# Shaping a minibinder for a phosphopantetheinyl transferase

The target is a 4'-phosphopantetheinyl transferase family protein from Flavobacteriaceae.

Target sequence: MIGTYYARISREYHDELIQRFLRDFSKEFQYKILNYRRWQDAQLSLLGRLLLKQGLKDLHNIPTNKNLDIQYSDYNKPYLVNEFLKFSISHSGNIAVCTITNFNDIGIDIEKMKSVEVSLFKNQMTIFEWKLINNSIDKKNAFYNYWTQKEAVIKANGKGLSIPLTSFEIIDSQVLLNNELYTLKELKIAQDYKCHLAIKGCLNNMVKSPEVRGIDVSFLLFN

The starting design is a 64-residue minibinder with three helices: VNRFFERFEKYLDSSGFNPEKVQKLTLLFLRFYLRYPDDDDADDFFDYFLNDGFDDFRDYWFDF

Predicted complex (target, then binder):
């Protein structure tokens, strides 16, 4: 089972979200949230964790009043202690997204698409991937399609910056990385956004039909 | 053409970093470049990347 939640930031509810929920997290996380220069970045980061709590309640019967025991791997990947659940969080533009599963290692990447000089990323793509991007009628869409897939795979693998993006190739929504198979799935979250999840393992019905739900910030505050 | 990338390349050239560190920093720069608005002043953007954004981005990448 794979469930994915997303939310848009809200200026109206920003101070209330901070006041009500920030204290439920570690002092390290609180410090990081309070030191963002832009309120949008602070809220995007906080929403990622609130979407996790909501998904754990809705999909896995874990109460929202329970403080989450989140630790960090040696590669700085957050994980849930004492739970068989895996999660991944991403945010870009005005949207935060969280995916949760009881199946295997998972990663998600969302990007608000903007005008970009795609040639800057040539050396982050395999030769074949670059040919497909460079020959595309819509190079921006092709670039974000490959970029979000690569980022999702690295997040699912969990070894972060130690993995060169050219060390693996995306073929038919699958990746073989260090003899481990990852399956990719595009999620249609919003116009002008590209989003992919990656899960370790073979293609199955959960990956083919993941549940996706949008949550209003007001729901998090008043329910 | 791309002033941020040119300044970043000069930073890497003057650093003496080994190829593995160059690869990691290049990936972090590209992630930061995708995140930030197009209309920022080049000097302010690069200073933020090196002093504030680079450290913040690296520390929170999996939450990102």
């Amino acid at each position: 089972m794979i469930g994915t939640y997303y939310a848009r930031i809200s200026r109206e509810y920003h101070d209330e979200l901070i006041q009500r929920f920030l204290r439920d997290f570690s002092k390290e996380f609180q410090y990081k949230i309070l030191n963002y220069r832009r309120w949008q970045d602070a809220q995007l980061s906080l929403l990622g964790r609130l979407l996790l709590k909501q998904g754990l309640k809705d999909l896995h019967n874990i109460p929202t009043n329970k403080n989450l025991d989140i630790q960090y791997s040696d590669y700085n990947k957050p994980y849930l202690v004492n739970e068989f659940l895996k999660f991944s969080i991403s945010h870009s533009g005005n949207i935060a997204v969280c995916t949760i599963t009881n199946f295997n290692d998972i990663g998600i990447d969302i990007e608000k698409m903007k005008s970009v000089e795609v040639s800057l990323f040539k050396n982050q793509m395999t030769i074949f991937e670059w040919k497909l991007i460079n020959n595309s009628i819509d190079k921006k869409n092709a670039f974000y399609n490959y970029w979000t897939q690569k980022e999702a795979v690295i997040k699912a693998n969990g070894k972060g910056l130690s993995i060169p993006l050219t060390s693996f190739e995306i073929i038919d929504s699958q990746v073989l990385l260090n003899n481990e198979l990852y399956t990719l799935k595009e999620l249609k979250i919003a116009q002008d956004y590209k989003c992919h999840l990656a899960i370790k393992g073979c293609l199955n019905n959960m990956v083919k039909s993941p549940e996706v739900r949008g949550i209003d910030v007001s729901f998090l505050l008043f329910n | 053409v791309n002033r941020f990338f040119e300044r970043f390349e000069k930073y890497l050239d003057s650093s003496g970093f080994n190829p593995e560190k160059v690869q990691k920093l290049t990936l972090l720069f590209l992630r930061f470049y995708l995140r930030y608005p197009d209309d920022d002043d080049a000097d302010d953007f690069f200073d933020y990347f090196l002093n504030d954004g680079f450290d913040d981005f690296r520390d929170y990448w999996f939450d990102f």

The site on the target combines a hydrophobic surface, including Phe121, Trp147 and Leu161, with acidic Asp109, Glu111 and Glu151 and basic Arg49, Lys114 and Lys155. All structures and binding effects here are computed rather than measured, and may be mistaken.

## Trial 1: L27I

The binder's Leu27, in helix 2, rests against the target's Trp147, Leu161 and Leu165. With isoleucine there, predicted affinity holds level, so leucine stays. Ile27 trades Trp147 for the target's Gln124, apparently an even exchange.

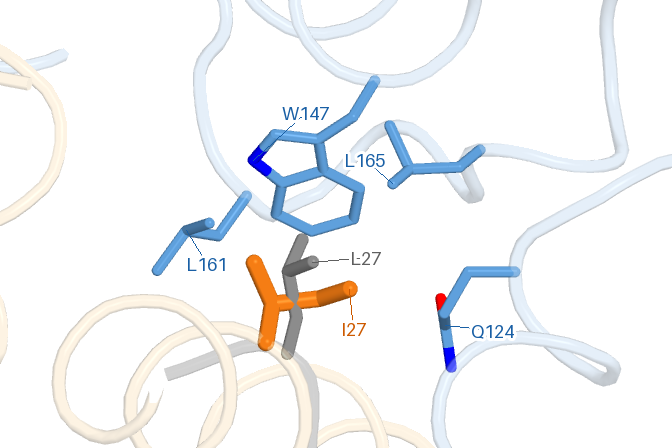
L27I beside the target's Gln124, Trp147, Leu161 and Leu165, with the old side chain gray, the new one orange and target residues blue. Only one of the repeated predictions is pictured each time, with dashes for its possible hydrogen bonds; the text counts only contacts that most of the models share.

## Trial 2: Q23S

Serine replaces the binder's Gln23, a helix 2 residue touching the target's Pro164. Predicted affinity is about the same, and the working design is unchanged. Ser23 makes no lasting contact, suggesting that glutamine contributes little.

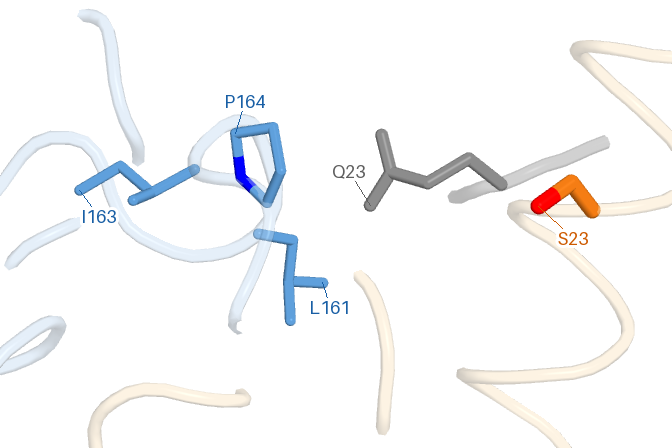
Q23S near the target's Leu161, Ile163 and Pro164.

## Trial 3: L34W and F64S

The binder's Leu34, in helix 2, nestles among the target's Phe121, Phe143, Tyr144 and Trp147. Its terminal Phe64 touches the target's His91 and forms backbone hydrogen bonds there and with neighboring Ser90.

The double replacement is expected to be a far weaker binder and is dropped. No reliable bound structure emerges. Tryptophan may overfill the aromatic pocket, but neither replacement can be singled out.

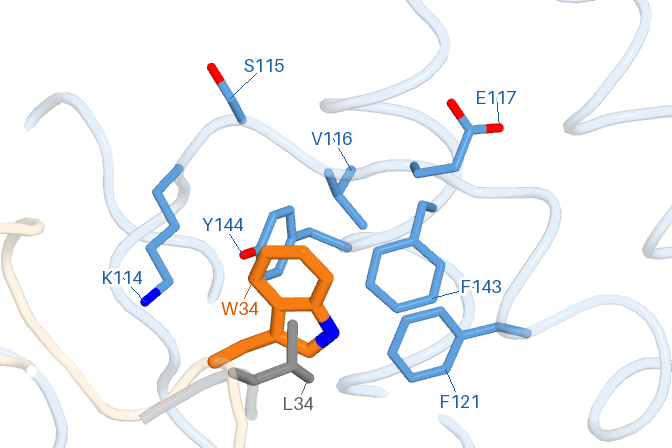
L34W among target residues including Phe121, Phe143 and Tyr144.

## Trial 4: Q23K

The binder's Gln23, beside the target's Pro164, now becomes lysine. Predicted affinity hardly moves, and glutamine remains. Like serine, lysine finds no steady partner, so positive charge alone seems to offer nothing here.

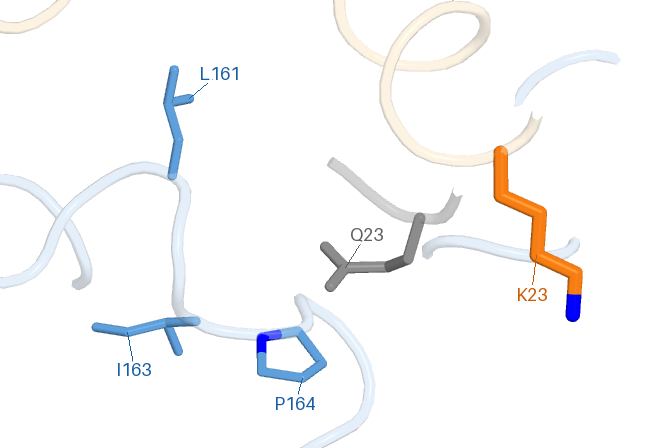
Q23K near the target's Leu161, Ile163 and Pro164.

## Trial 5: F64M

Methionine replaces the binder's Phe64, which sits at the target's Ser90 and His91. Predicted affinity rises, and this becomes the working design.

Met64 preserves the backbone hydrogen bonds and the His91 contact. Elsewhere, the binder's Asp56 gains a hydrogen bond to the target's Tyr36. A flexible side chain may fit more easily than a rigid ring, though the local contacts do not show why.

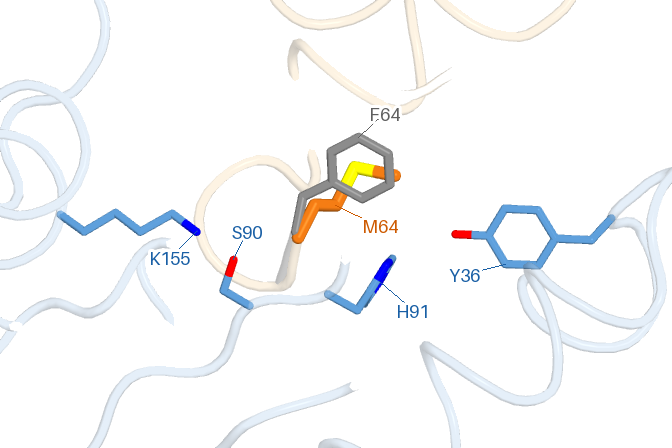
F64M with the target's Tyr36, Ser90, His91 and Lys155.

## Trial 6: R31Y and R35T

Both arginines project from binder helix 2. Arg31 forms a salt bridge with the target's Glu151, while Arg35 pairs with the target's Asp109 and Glu111. With tyrosine and threonine in their places, predicted affinity falls, so the arginines stay.

Tyr31 hydrogen-bonds to Glu151 and meets the target's Trp147 and Leu161, but Thr35 has no stable contact. Losing positive charge opposite an acidic patch is the likely cost, although each replacement's share is unknown.

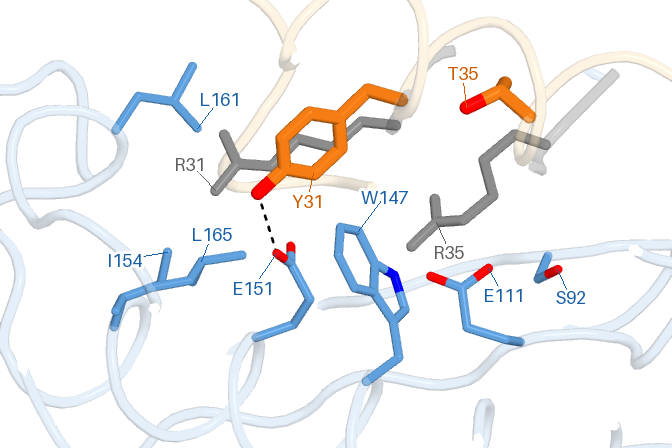
R31Y and R35T with target residues including Glu111, Trp147, Glu151 and Leu161.

## Trial 7: F32H

Phe32, in binder helix 2, has no consistent target contact. The histidine variant is expected to be a weaker binder and is set aside. His32 also lacks a partner, while the binder's Leu27 and Arg35 lose some packing. Phenylalanine may help hold the helix in place.

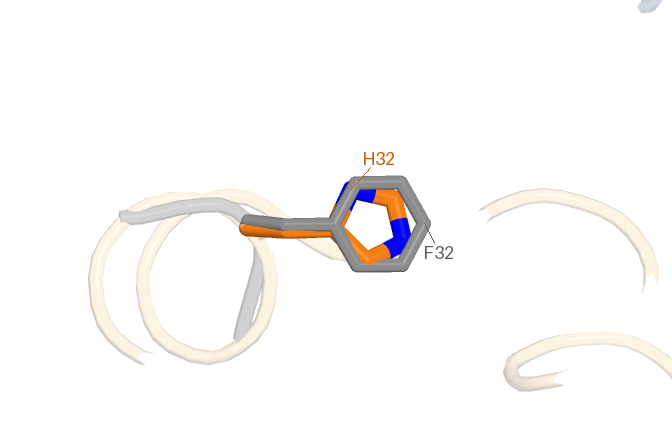
F32H, with no target residue close enough to draw.

## Trial 8: D63E

In the binder's tail, Asp63 forms a salt bridge with the target's Arg49 and a backbone hydrogen bond to the target's His91. Lengthening it to glutamate leaves predicted affinity essentially unchanged, and the working design stays as it is. Glu63 keeps those interactions, hydrogen-bonds to the target's Tyr72 and touches its Pro78. Extra contacts need not improve a prediction.

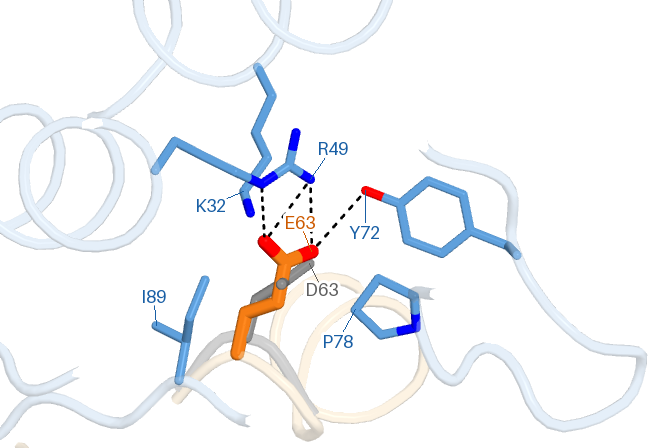
D63E with the target's Lys32, Arg49, Tyr72, Pro78 and Ile89.

## Trial 9: Q23R and D63E

The binder's Gln23, now only grazing the target's Pro164, becomes arginine, while Asp63, paired with the target's Arg49, again becomes glutamate. The result is expected to be a stronger binder, and both replacements are carried forward.

Arg23 lies against Pro164 and hydrogen-bonds to the backbone of the target's Leu161, which serine and lysine do not. Glu63 reaches the target's Tyr72, Pro78 and Ile89. Since D63E alone is neutral, arginine's long reach probably matters, either by itself or together with glutamate.

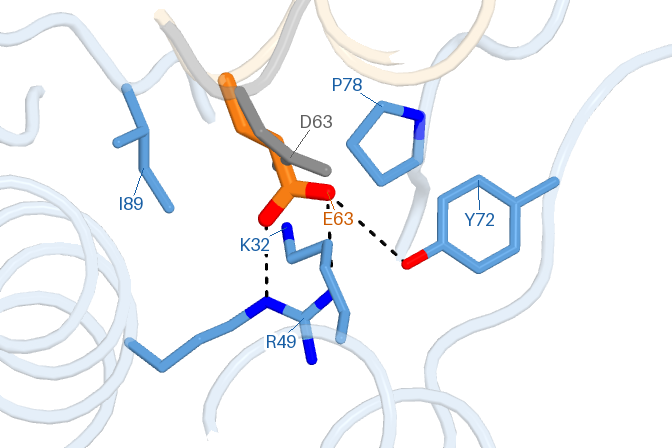
D63E in the double replacement, with target residues including Arg49, Tyr72, Pro78 and Ile89.

## Trial 10: Y36R

The binder's Tyr36, in the loop after helix 2, hydrogen-bonds to the target's Asp41 and, through its backbone, to the target's Lys114. Predicted affinity rises with arginine, which joins the working design.

Arg36 keeps the backbone bond but loses Asp41 and brings a like charge near Lys114, so its own contacts do not explain the gain. The benefit may be indirect: the binder's Asn2 now hydrogen-bonds to the target's Glu117, and the binder's Arg35 to the target's Ile110 backbone.

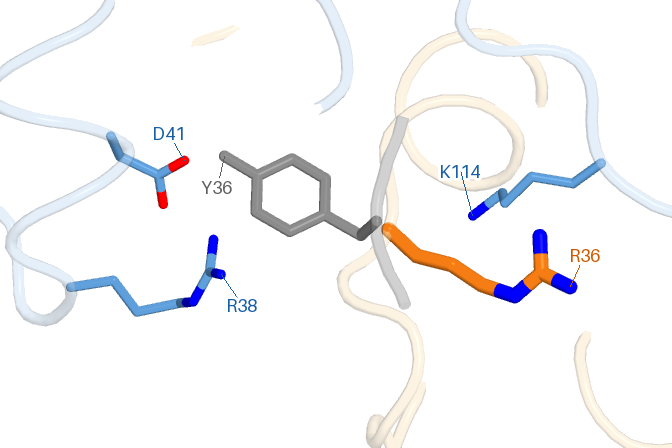
Y36R with the target's Arg38, Asp41 and Lys114.

## Trial 11: D59K

Asp59, in binder helix 3, just brushes the target's Asn76. When lysine reverses its charge, predicted affinity falls sharply, and aspartate is retained. Lys59 gains a salt bridge with the target's Glu28, but the binder's Arg23 and Lys24 lose contacts with the target's Leu161. The new pairing may shift the binder at the expense of distant interactions.

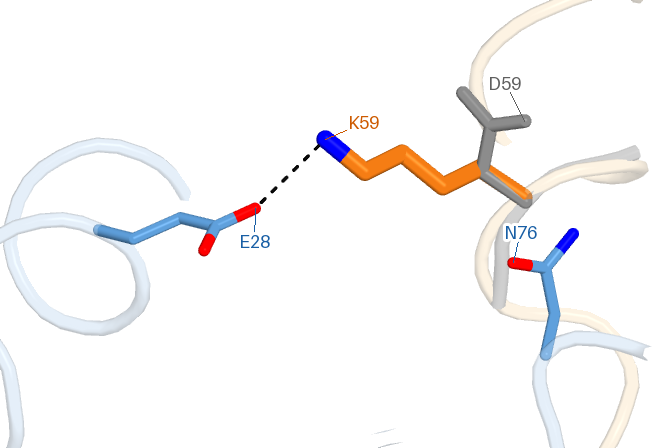
D59K with the target's Glu28 and Asn76.

## Trial 12: K24I

Isoleucine replaces Lys24, which leans from binder helix 2 onto the target's Leu161. A weaker binder is expected, so lysine stays. Ile24 still touches Leu161, but the binder's Leu27 loses the target's Trp147, Leu161 and Leu165. Branching close to the backbone may disturb how the helix sits.

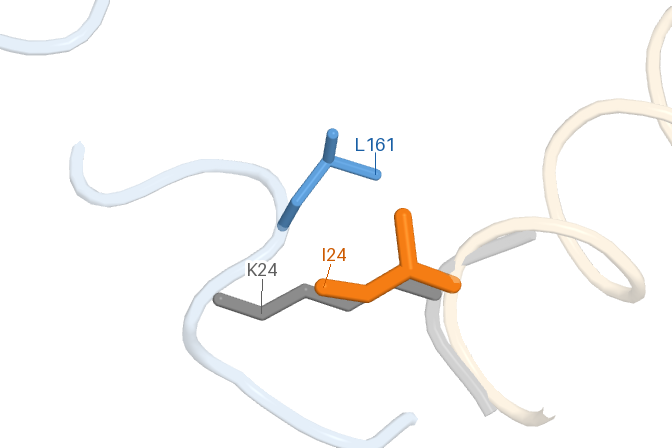
K24I beside the target's Leu161.

## Trial 13: P37M and F62A

The binder's loop residue Pro37 touches the target's Arg38. In its tail, Phe62 fills a pocket lined by the target's Asn76, Lys77, Pro78, Lys155, Gly158 and Gly160. Predicted affinity falls steeply with these replacements, and neither is kept.

Met37 has no steady contact, and Ala62 only skims Asn76 and Pro78. Emptying the pocket is a plausible cause, but losing proline's rigidity could also contribute.

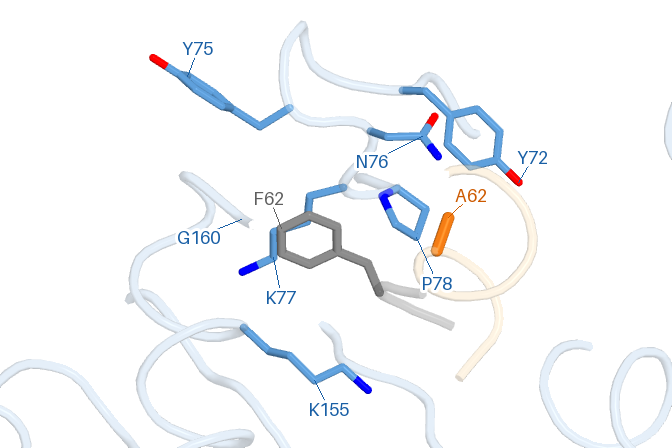
F62A among target residues including Asn76, Lys77, Pro78, Lys155 and Gly160.

## Trial 14: F4L

Phe4, in binder helix 1, makes no lasting contact with the target. The leucine version is expected to be a much weaker binder and is discarded. Leu4 makes none either, and the small interface changes do not explain the drop. The larger ring may support the binder's own fold.

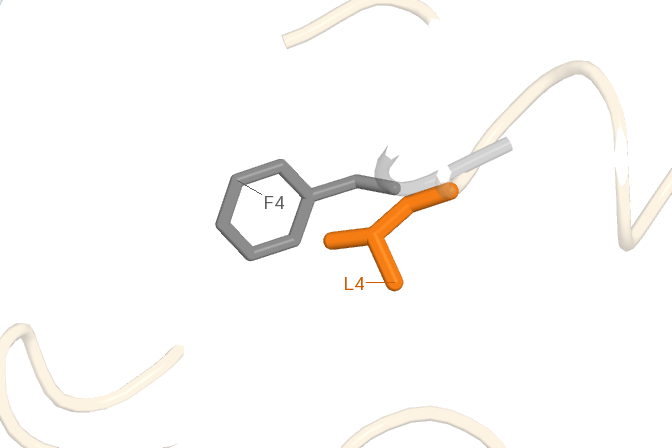
F4L, with no target residue near enough to show.

## Trial 15: D44E

Glutamate replaces Asp44, a residue in binder helix 3 without a regular target partner. Predicted affinity falls, so aspartate remains. Glu44 keeps the charge and likewise stays out of the interface; the contacts offer no clear explanation.

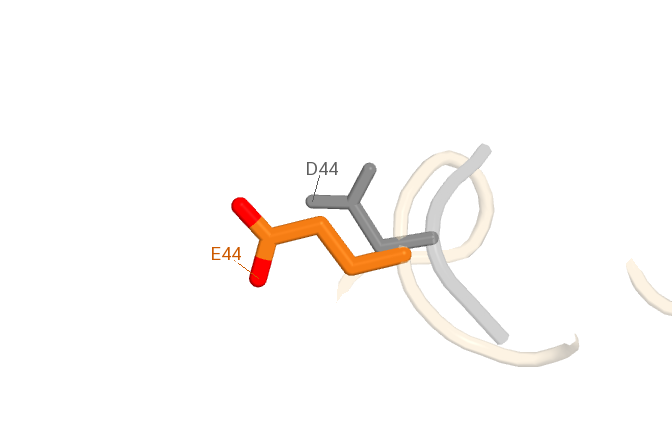
D44E, with no target residue within drawing distance.

## Trial 16: N2F

Near the binder's N terminus, Asn2 hydrogen-bonds to the target's Glu117 and touches its Leu120. With phenylalanine, the design is expected to be a weaker binder, and asparagine is kept. Phe2 still meets Leu120, but its ring cannot donate the hydrogen bond, which probably accounts for the loss.

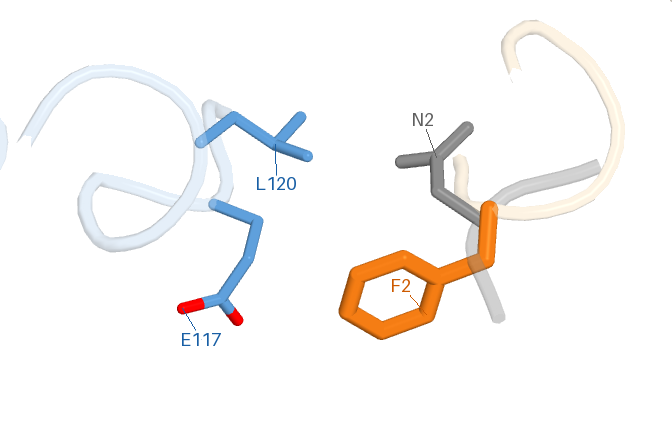
N2F with the target's Glu117 and Leu120.

## What this target wants from a binder

The best design comes from trial 10 and carries Q23R, Y36R, D63E and F64M. It is expected to be a far stronger binder than the starting design, and its interface is predicted with confidence.

Final sequence: VNRFFERFEKYLDSSGFNPEKVRKLTLLFLRFYLRRPDDDDADDFFDYFLNDGFDDFRDYWFEM

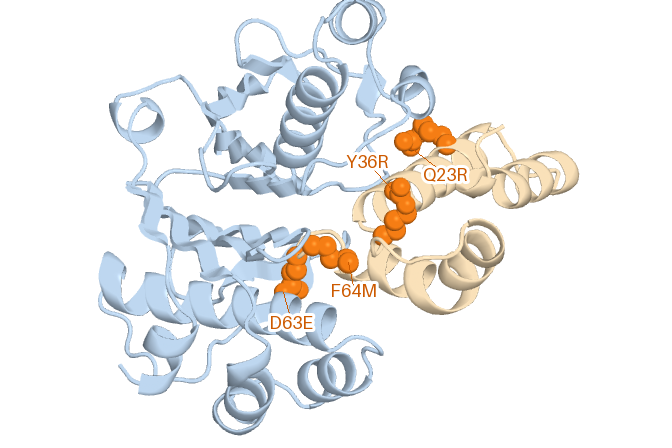
The final complex, with the target pale blue, the binder pale orange and side chains that differ from the start as orange spheres.

The predictions favor a binder whose helix 2 offers both hydrophobic and basic side chains. Its Leu27, Leu30 and Leu34 cover the target's hydrophobic surface, its Arg31 and Arg35 meet the acidic patch, and its Arg23 reaches the target's backbone at Leu161. In the following loop, arginine is preferred to tyrosine at position 36.

In the binder's tail, the favored pattern is aromatic Trp61 and Phe62, an acid at 63 facing the target's Arg49, and methionine at 64. At the other end, position 2 seems to need a hydrogen-bond donor for the target's Glu117.

The predictions argue against removing the binder's Arg31 and Arg35 together, placing isoleucine at 24 or lysine at 59, and combining L34W with F64S or P37M with F62A. They also favor keeping the binder's Phe4, Phe32 and Asp44, even though none has a steady contact with the target.